Engineer: The surface this binder covers is a stretch of helices, largely hydrophobic with charged edges, on a four helix bundle protein from Bacteroidota.

The target: MKSELQITKPIADSIVKLCFDVLEFSKLYDQDTSNNPKKIFQCNDDIKEGLNWFIGSETNQEMNKNVRAYKQAVKNTLDVYKNLKISFSNKEKIISTLIDLNQHLTELEKQIK

The starting design, an 87-residue minibinder: MSEEEKEFREAVKAFQEAVEELEEAIEKAETEEDRKKVEEKIEKLLEKLKKVAELARKSKSPNESEYWKQVIILAAIAFPLLLFLPI

Predicted starting complex, target first:
């Protein structure tokens, strides 16, 4: 079983990186009347909601449910970015970060059973 | 309180102050110039978040895990504010 630090640090690192990746994306997107801006910000809101449930969990059962919900939000966000029609320099960076975050959440999911 | 813990708490406080400044800027934003100002404050907020994360990474304290939990909380606060990036 991994220590609490071995779980929390990778998740925190990925989320911080994702924040910066989203900021960079918005600067590129702002110069275009772009498709799907609402979906992208909906995905950010879904991720925030999952983080709040994840952080506030008090039981293993509650934690397991919240981790699965957050993992689903990450997957939905990944699908949105993969299906964007426009090309921009940090698209692959955002996708890679979301894949890494999903992997870290999968490891957490395995440990809370 | 150790110097490490004091430095971490000060970084968290700087983040909280940046949140307040950003929220005020969002509330007052009407023009394109105002929206650029909001974007600049989001950048500042994320730099404060990055500083907190850097201090957590440098920690030699047995409380390092608690510092990383705090980073997640601050990220959860920052994430919805990214919604106010130019739309």
């Amino acid at each position: 079983m991994k220590s609490e630090l071995q779980i929390t640090k990778p998740i925190a690192d990925s989320i911080v990186k994702l924040c910066f990746d989203v900021l960079e994306f918005s600067k590129l997107y702002d110069q275009d009347t772009s498709n799907n801006p609402k979906k992208i910000f909906q995905c950010n809101d879904d991720i925030k909601e999952g983080l709040n449930w994840f952080i506030g969990s008090e039981t293993n059962q509650e934690m397991n449910k919240n981790v699965r919900a957050y993992k689903q939000a990450v997957k939905n966000t990944l699908d949105v970015y993969k299906n964007l029609k426009i090309s921009f320099s940090n698209k692959e960076k955002i996708i890679s970060t979301l894949i890494d975050l999903n992997q870290h959440l999968t490891e957490l999911e395995k440990q809370i059973k | 309180m150790s110097e490490e813990e004091k430095e971490f708490r000060e970084a968290v406080k700087a983040f909280q102050e940046a949140v307040e400044e950003l929220e005020e800027a969002i509330e007052k934003a009407e023009t394109e110039e105002d929206r650029k100002k909001v974007e600049e404050k989001i950048e500042k907020l994320l730099e404060k978040l990055k500083k907190v994360a850097e201090l957590a990474r440098k920690s030699k304290s047995p409380n390092e895990s608690e510092y990383w939990k705090q980073v997640i909380i601050l990220a959860a606060i920052a994430f919805p504010l990214l919604l106010f990036l130019p739309i």

Analyst: The binder meets that surface with its second and third helices. All structures and binding outcomes here are predictions, with no measurements behind them. Each round is compared with the current lead, initially the starting design.

Engineer: Suppose Leu46Lys + Trp68Met goes into the binder. What happens to binding?

Analyst: It likely weakens sharply, and no reliable pose emerges. Leu46, in helix 2, sits against target Cys19, Phe20 and Leu23, while Trp68, in helix 3, covers target Thr8, Lys9, Ala12 and Asp13. This round can't separate the changes.

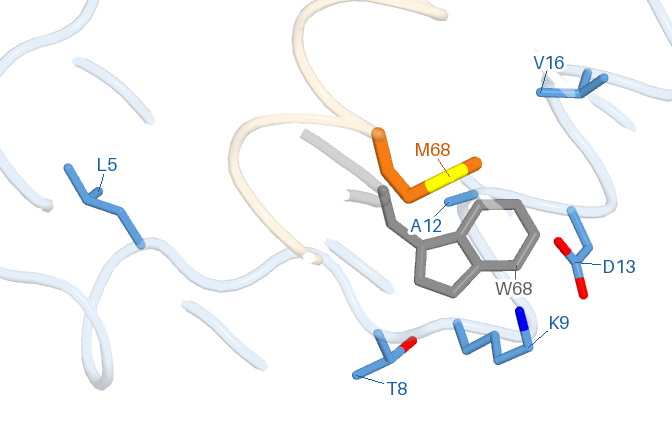
Trp68Met near target Thr8, Lys9, Ala12 and Asp13, with the old side chain gray, the new one orange and target residues blue. Dashes in these pictures mark polar contacts in a single prediction; some don't hold up in repeat predictions, and the text doesn't count them.

Engineer: With Phe79Met, would it be a poorer binder?

Analyst: Yes, by prediction. Phe79, in helix 3, touches target Leu18, Cys19, Asn44 and Ile47. Methionine keeps only Leu18 and Cys19, and packing is lost elsewhere too. A flexible chain probably fills this site less well than a ring.

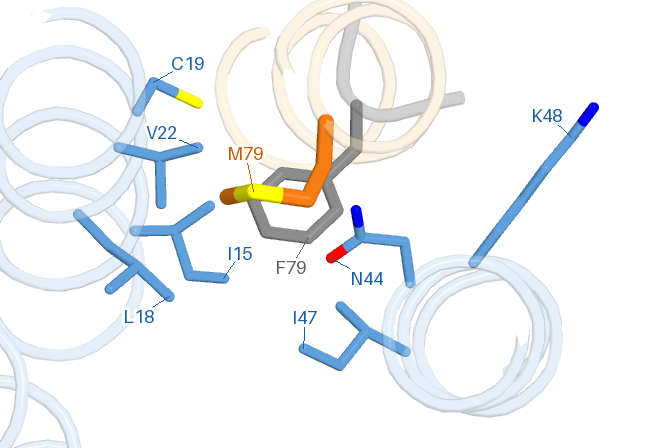
Phe79Met among target Leu18, Cys19, Asn44 and Ile47.

Engineer: What's the likely effect of Ile42Val + Ile72Ala?

Analyst: Likely a loss in binding. Position 42, in helix 2, only grazes target Leu23 either way. Ile72, in helix 3, meets target Ile11, Ala12, Phe54 and Ile55, whereas alanine reaches just Ile55. Lost hydrophobic packing may contribute, but either change could be responsible.

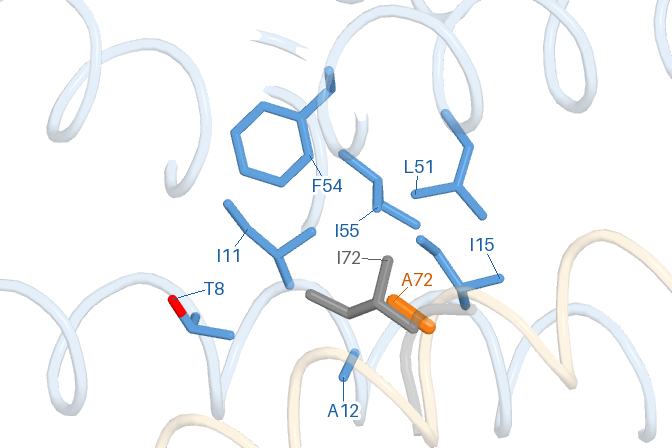
Ile72Ala beside target Ile11, Ala12, Phe54 and Ile55.

Engineer: Is Ala76Tyr + Leu85Phe a gain, a loss or neutral?

Analyst: A predicted loss, without a dependable pose. In helix 3, Ala76 rests on target Leu51, and Leu85 on target Leu23 and Ser26. Either larger ring might crowd the interface.

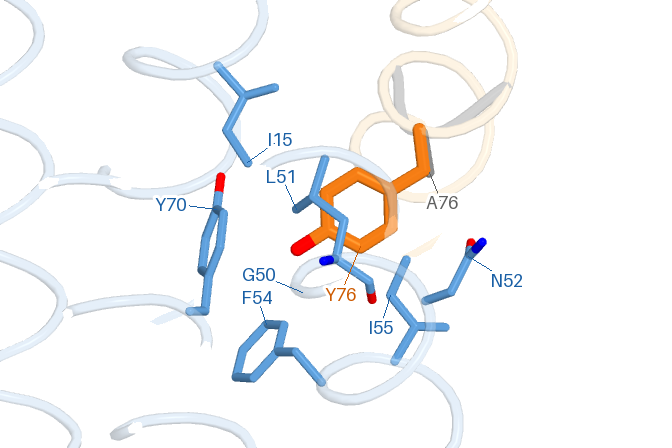
Ala76Tyr laid onto the earlier pose, near target Ile15, Leu51 and Ile55.

Engineer: How would you classify Leu46Lys alone: enhancing, neutral or detrimental?

Analyst: Strongly detrimental in the prediction, with no trustworthy pose. Lysine presumably pushes a charge into the hydrophobic patch of target Cys19, Phe20 and Leu23. That could account for the first round, leaving Trp68Met unresolved.

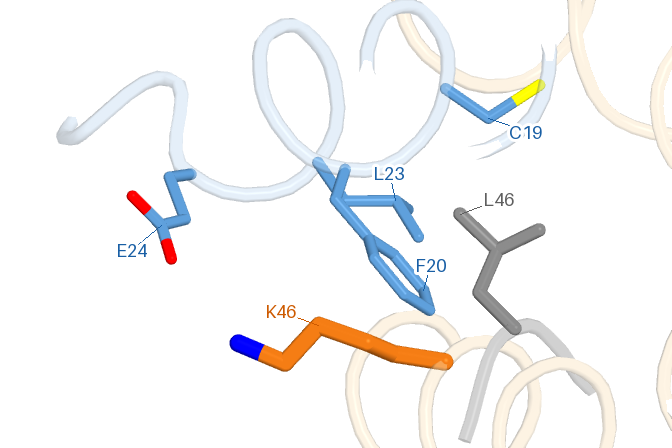
Leu46Lys beside target Cys19, Phe20 and Leu23.

Engineer: Suppose Ile42Val comes in by itself. What happens?

Analyst: Binding probably weakens greatly, and the pose becomes uncertain. Ile42 only brushes target Leu23, so contacts don't explain this, or why the pairing with Ile72Ala fares less badly.

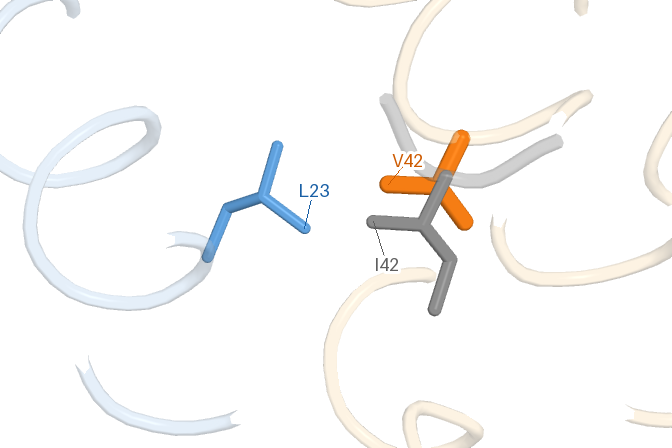
Ile42Val near target Leu23.

Engineer: Would Glu43Met make a poorer binder?

Analyst: Yes, a much poorer one is predicted, with no convincing pose. Glu43, in helix 2, lies against target Leu23 and forms a salt bridge with target Lys27. Methionine can't pair with that charge, though this needn't be the cause.

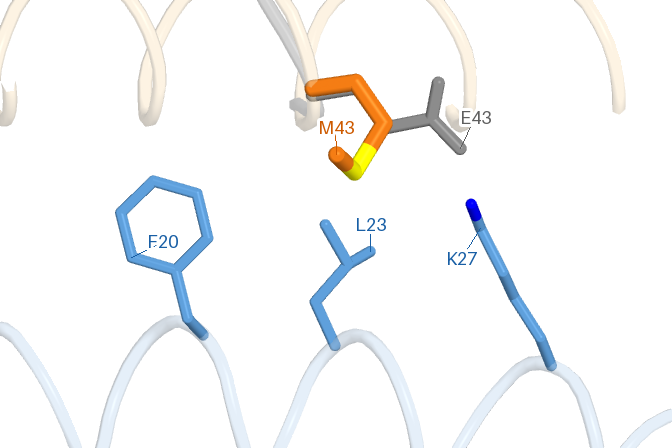
Glu43Met laid onto the earlier pose, near target Leu23 and Lys27.

Engineer: What would you expect from Pro86Ile + Ile87Thr?

Analyst: Likely a gain, making this the current lead. Pro86, ending helix 3, hardly reaches target Asp30, but isoleucine nestles against target Phe25, Ser26 and Phe41. Thr87, in the tail, loses Ile87's steady contact with Phe41. Binder Phe79 also gains target Val22, while Leu85 loses target Leu23. The new hydrophobic packing plausibly helps, though neither change is isolated.

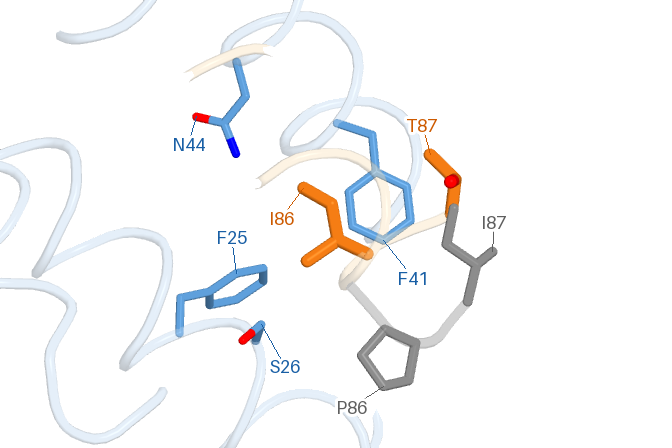
Pro86Ile + Ile87Thr near target Phe25, Ser26 and Phe41, with the old binder laid onto the new pose.

Engineer: Would you label Ile86Val a gain, a loss or neutral?

Analyst: A computed loss, so Ile86 stays. Valine keeps target Phe25 but gives up Ser26 and Phe41, suggesting that isoleucine's extra carbon provides useful reach.

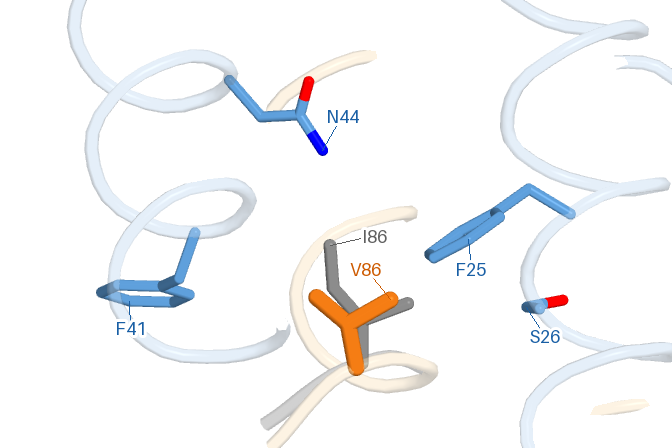
Ile86Val beside target Phe25, Ser26 and Phe41.

Engineer: Is Leu82Ala enhancing, neutral or detrimental?

Analyst: Detrimental, as modelled. Leu82, in helix 3, presses on target Cys19, Val22 and Leu23, where alanine makes only glancing contact. Other binder residues pick up some packing, apparently too little to compensate.

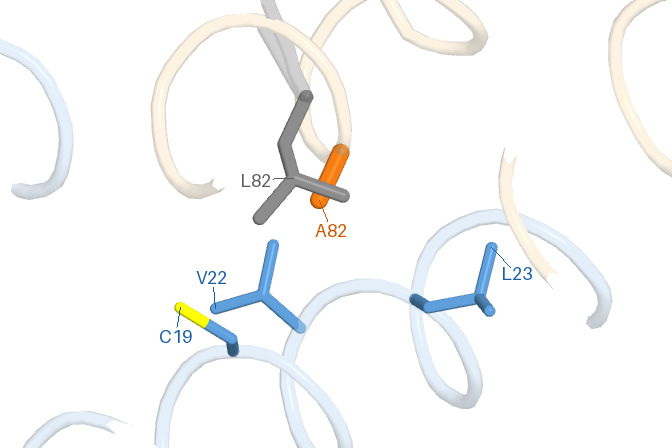
Leu82Ala facing target Cys19, Val22 and Leu23.

Engineer: Suppose we introduce Glu43Thr. How does binding respond?

Analyst: Probably with little change, and the lead keeps Glu43. Threonine only skims target Leu23 and Lys27, so the salt bridge looks dispensable here. Methionine's result may instead reflect its long nonpolar chain, or the earlier design it sits in.

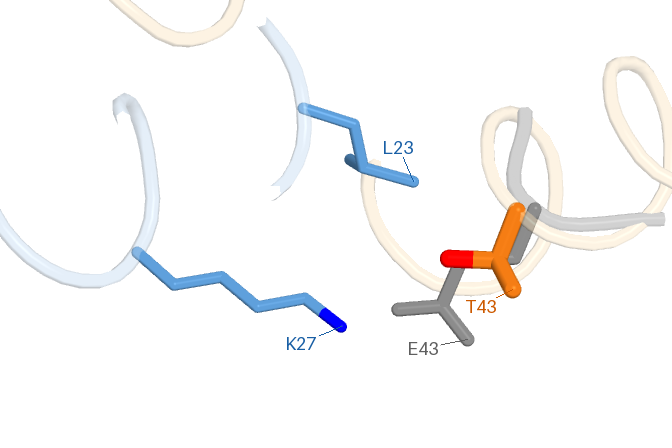
Glu43Thr near target Leu23 and Lys27.

Engineer: With Pro80Asp present, is the binder poorer?

Analyst: No, it's predicted to be better, and it becomes the current lead. Both residues touch target Lys48, but aspartate offers an opposite charge, although no salt bridge shows in this round. Removing a proline may also ease strain in helix 3.

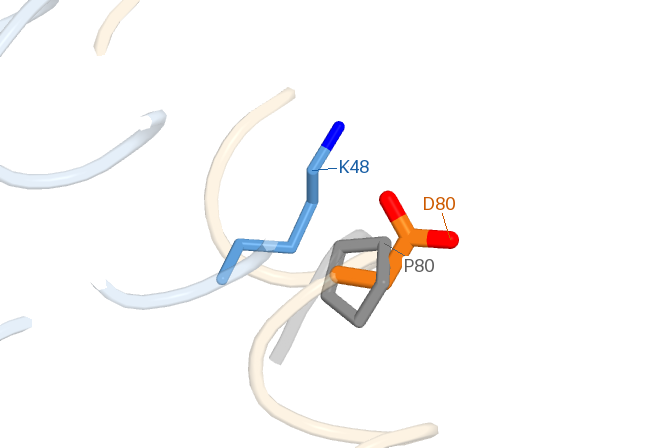
Pro80Asp beside target Lys48.

Engineer: What's the likely effect of Leu82Trp?

Analyst: Likely a large loss, with no credible pose. Tryptophan is probably too bulky for leucine's place against target Cys19, Val22 and Leu23. Since alanine also does worse, the site seems to need a medium-sized side chain.

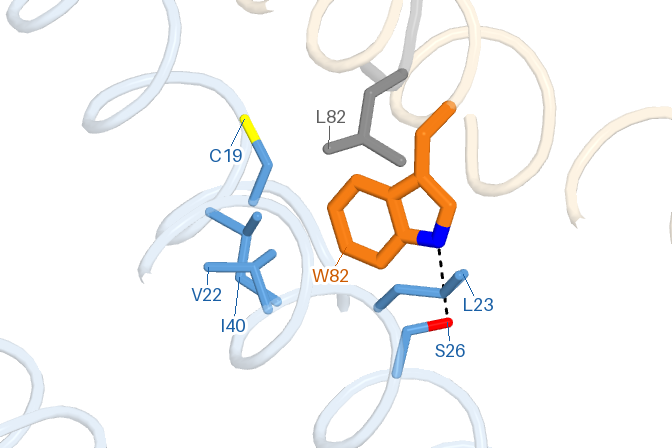
Leu82Trp among target Cys19, Val22, Leu23 and Ser26.

Engineer: Gain, loss or neutral for Phe79Tyr?

Analyst: A predicted gain, and it takes over as the current lead. Tyrosine preserves the ring's packing on target Leu18, Cys19, Val22, Asn44, Ile47 and Lys48, and adds a hydrogen bond to Asn44. Its hydroxyl seems to suit the polar edge of this hydrophobic site.

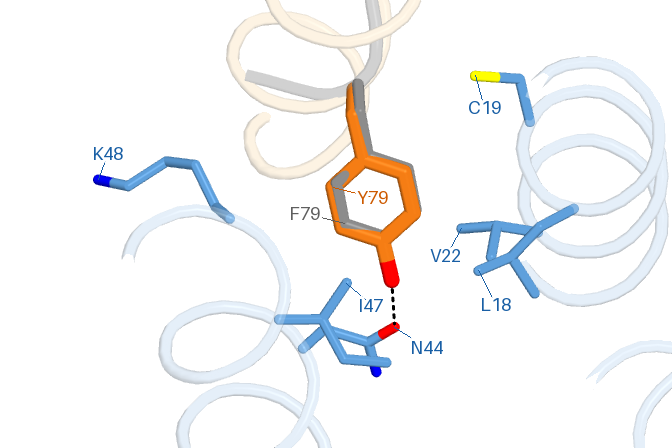
Phe79Tyr among target Leu18, Cys19, Val22, Asn44, Ile47 and Lys48.

Engineer: And how would you classify Tyr79Leu?

Analyst: Severely detrimental to predicted affinity. Leucine retains only target Ile47 and loses the hydrogen bond, while binder Ile72, Leu83 and Leu85 also shed contacts. As with methionine, hydrophobicity without an aromatic ring appears insufficient.

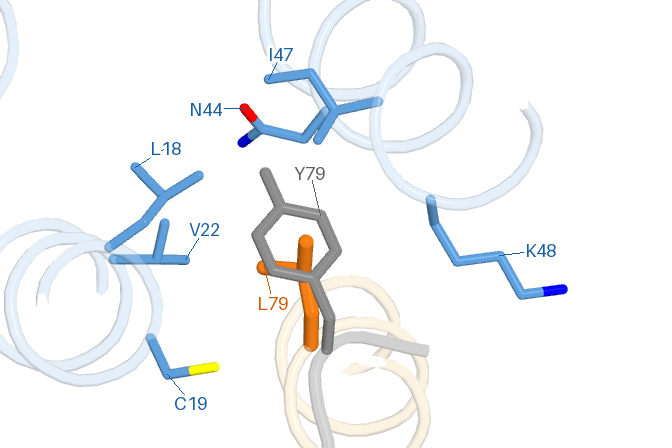
Tyr79Leu among target Leu18, Cys19, Val22, Asn44 and Ile47.

Engineer: Suppose Trp68Phe is introduced. What happens to binding?

Analyst: Probably very little, so Trp68 stays. Phenylalanine keeps target Lys9 and Ala12 and trades Asp13 for Leu5 and Thr8, while binder Ile86 loses target Phe25. Either ring seems able to cover this patch.

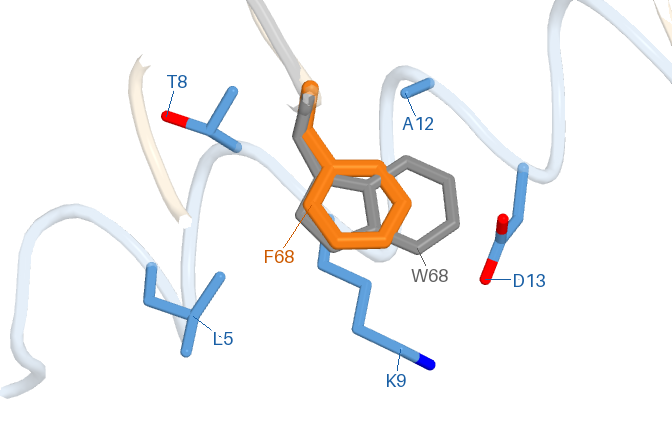
Trp68Phe beside target Leu5, Thr8, Lys9, Ala12 and Asp13.

Engineer: Which design comes out best overall?

Analyst: The one carrying Phe79Tyr + Pro80Asp + Pro86Ile + Ile87Thr, predicted to bind far better than the start. In its confidently modelled interface, Asp80 forms a salt bridge with target Lys48, and Thr87 touches target Phe41.

Its sequence: MSEEEKEFREAVKAFQEAVEELEEAIEKAETEEDRKKVEEKIEKLLEKLKKVAELARKSKSPNESEYWKQVIILAAIAYDLLLFLIT

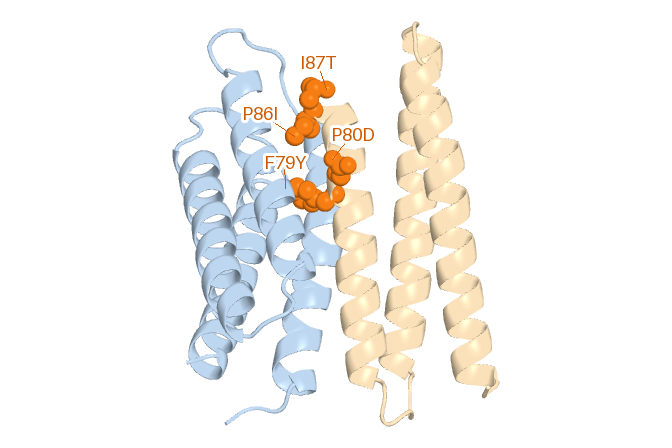
The whole final complex, with the target pale blue, the binder pale orange and side chains that differ from the start as orange spheres.

Engineer: So what does this target want from a binder?

Analyst: The predictions favor closely fitted hydrophobic packing with polar partners at its edges. Binder position 79 wants an aromatic ring, preferably tyrosine bonding to target Asn44. Leucine suits 46 and 82, around target Cys19 and Leu23. Isoleucine suits 86, against the target's Phe25 and Phe41, and aspartate suits 80, beside its Lys48. Position 68 accepts tryptophan or phenylalanine, and 43 glutamate or threonine.

They disfavor lysine at 46, methionine or leucine at 79, alanine or tryptophan at 82, and valine at 86. Methionine at 43 and valine at 42 also fare badly, for unclear reasons. Shrinking 72 or enlarging 76 and 85 warrants caution, though those changes appear only in pairs.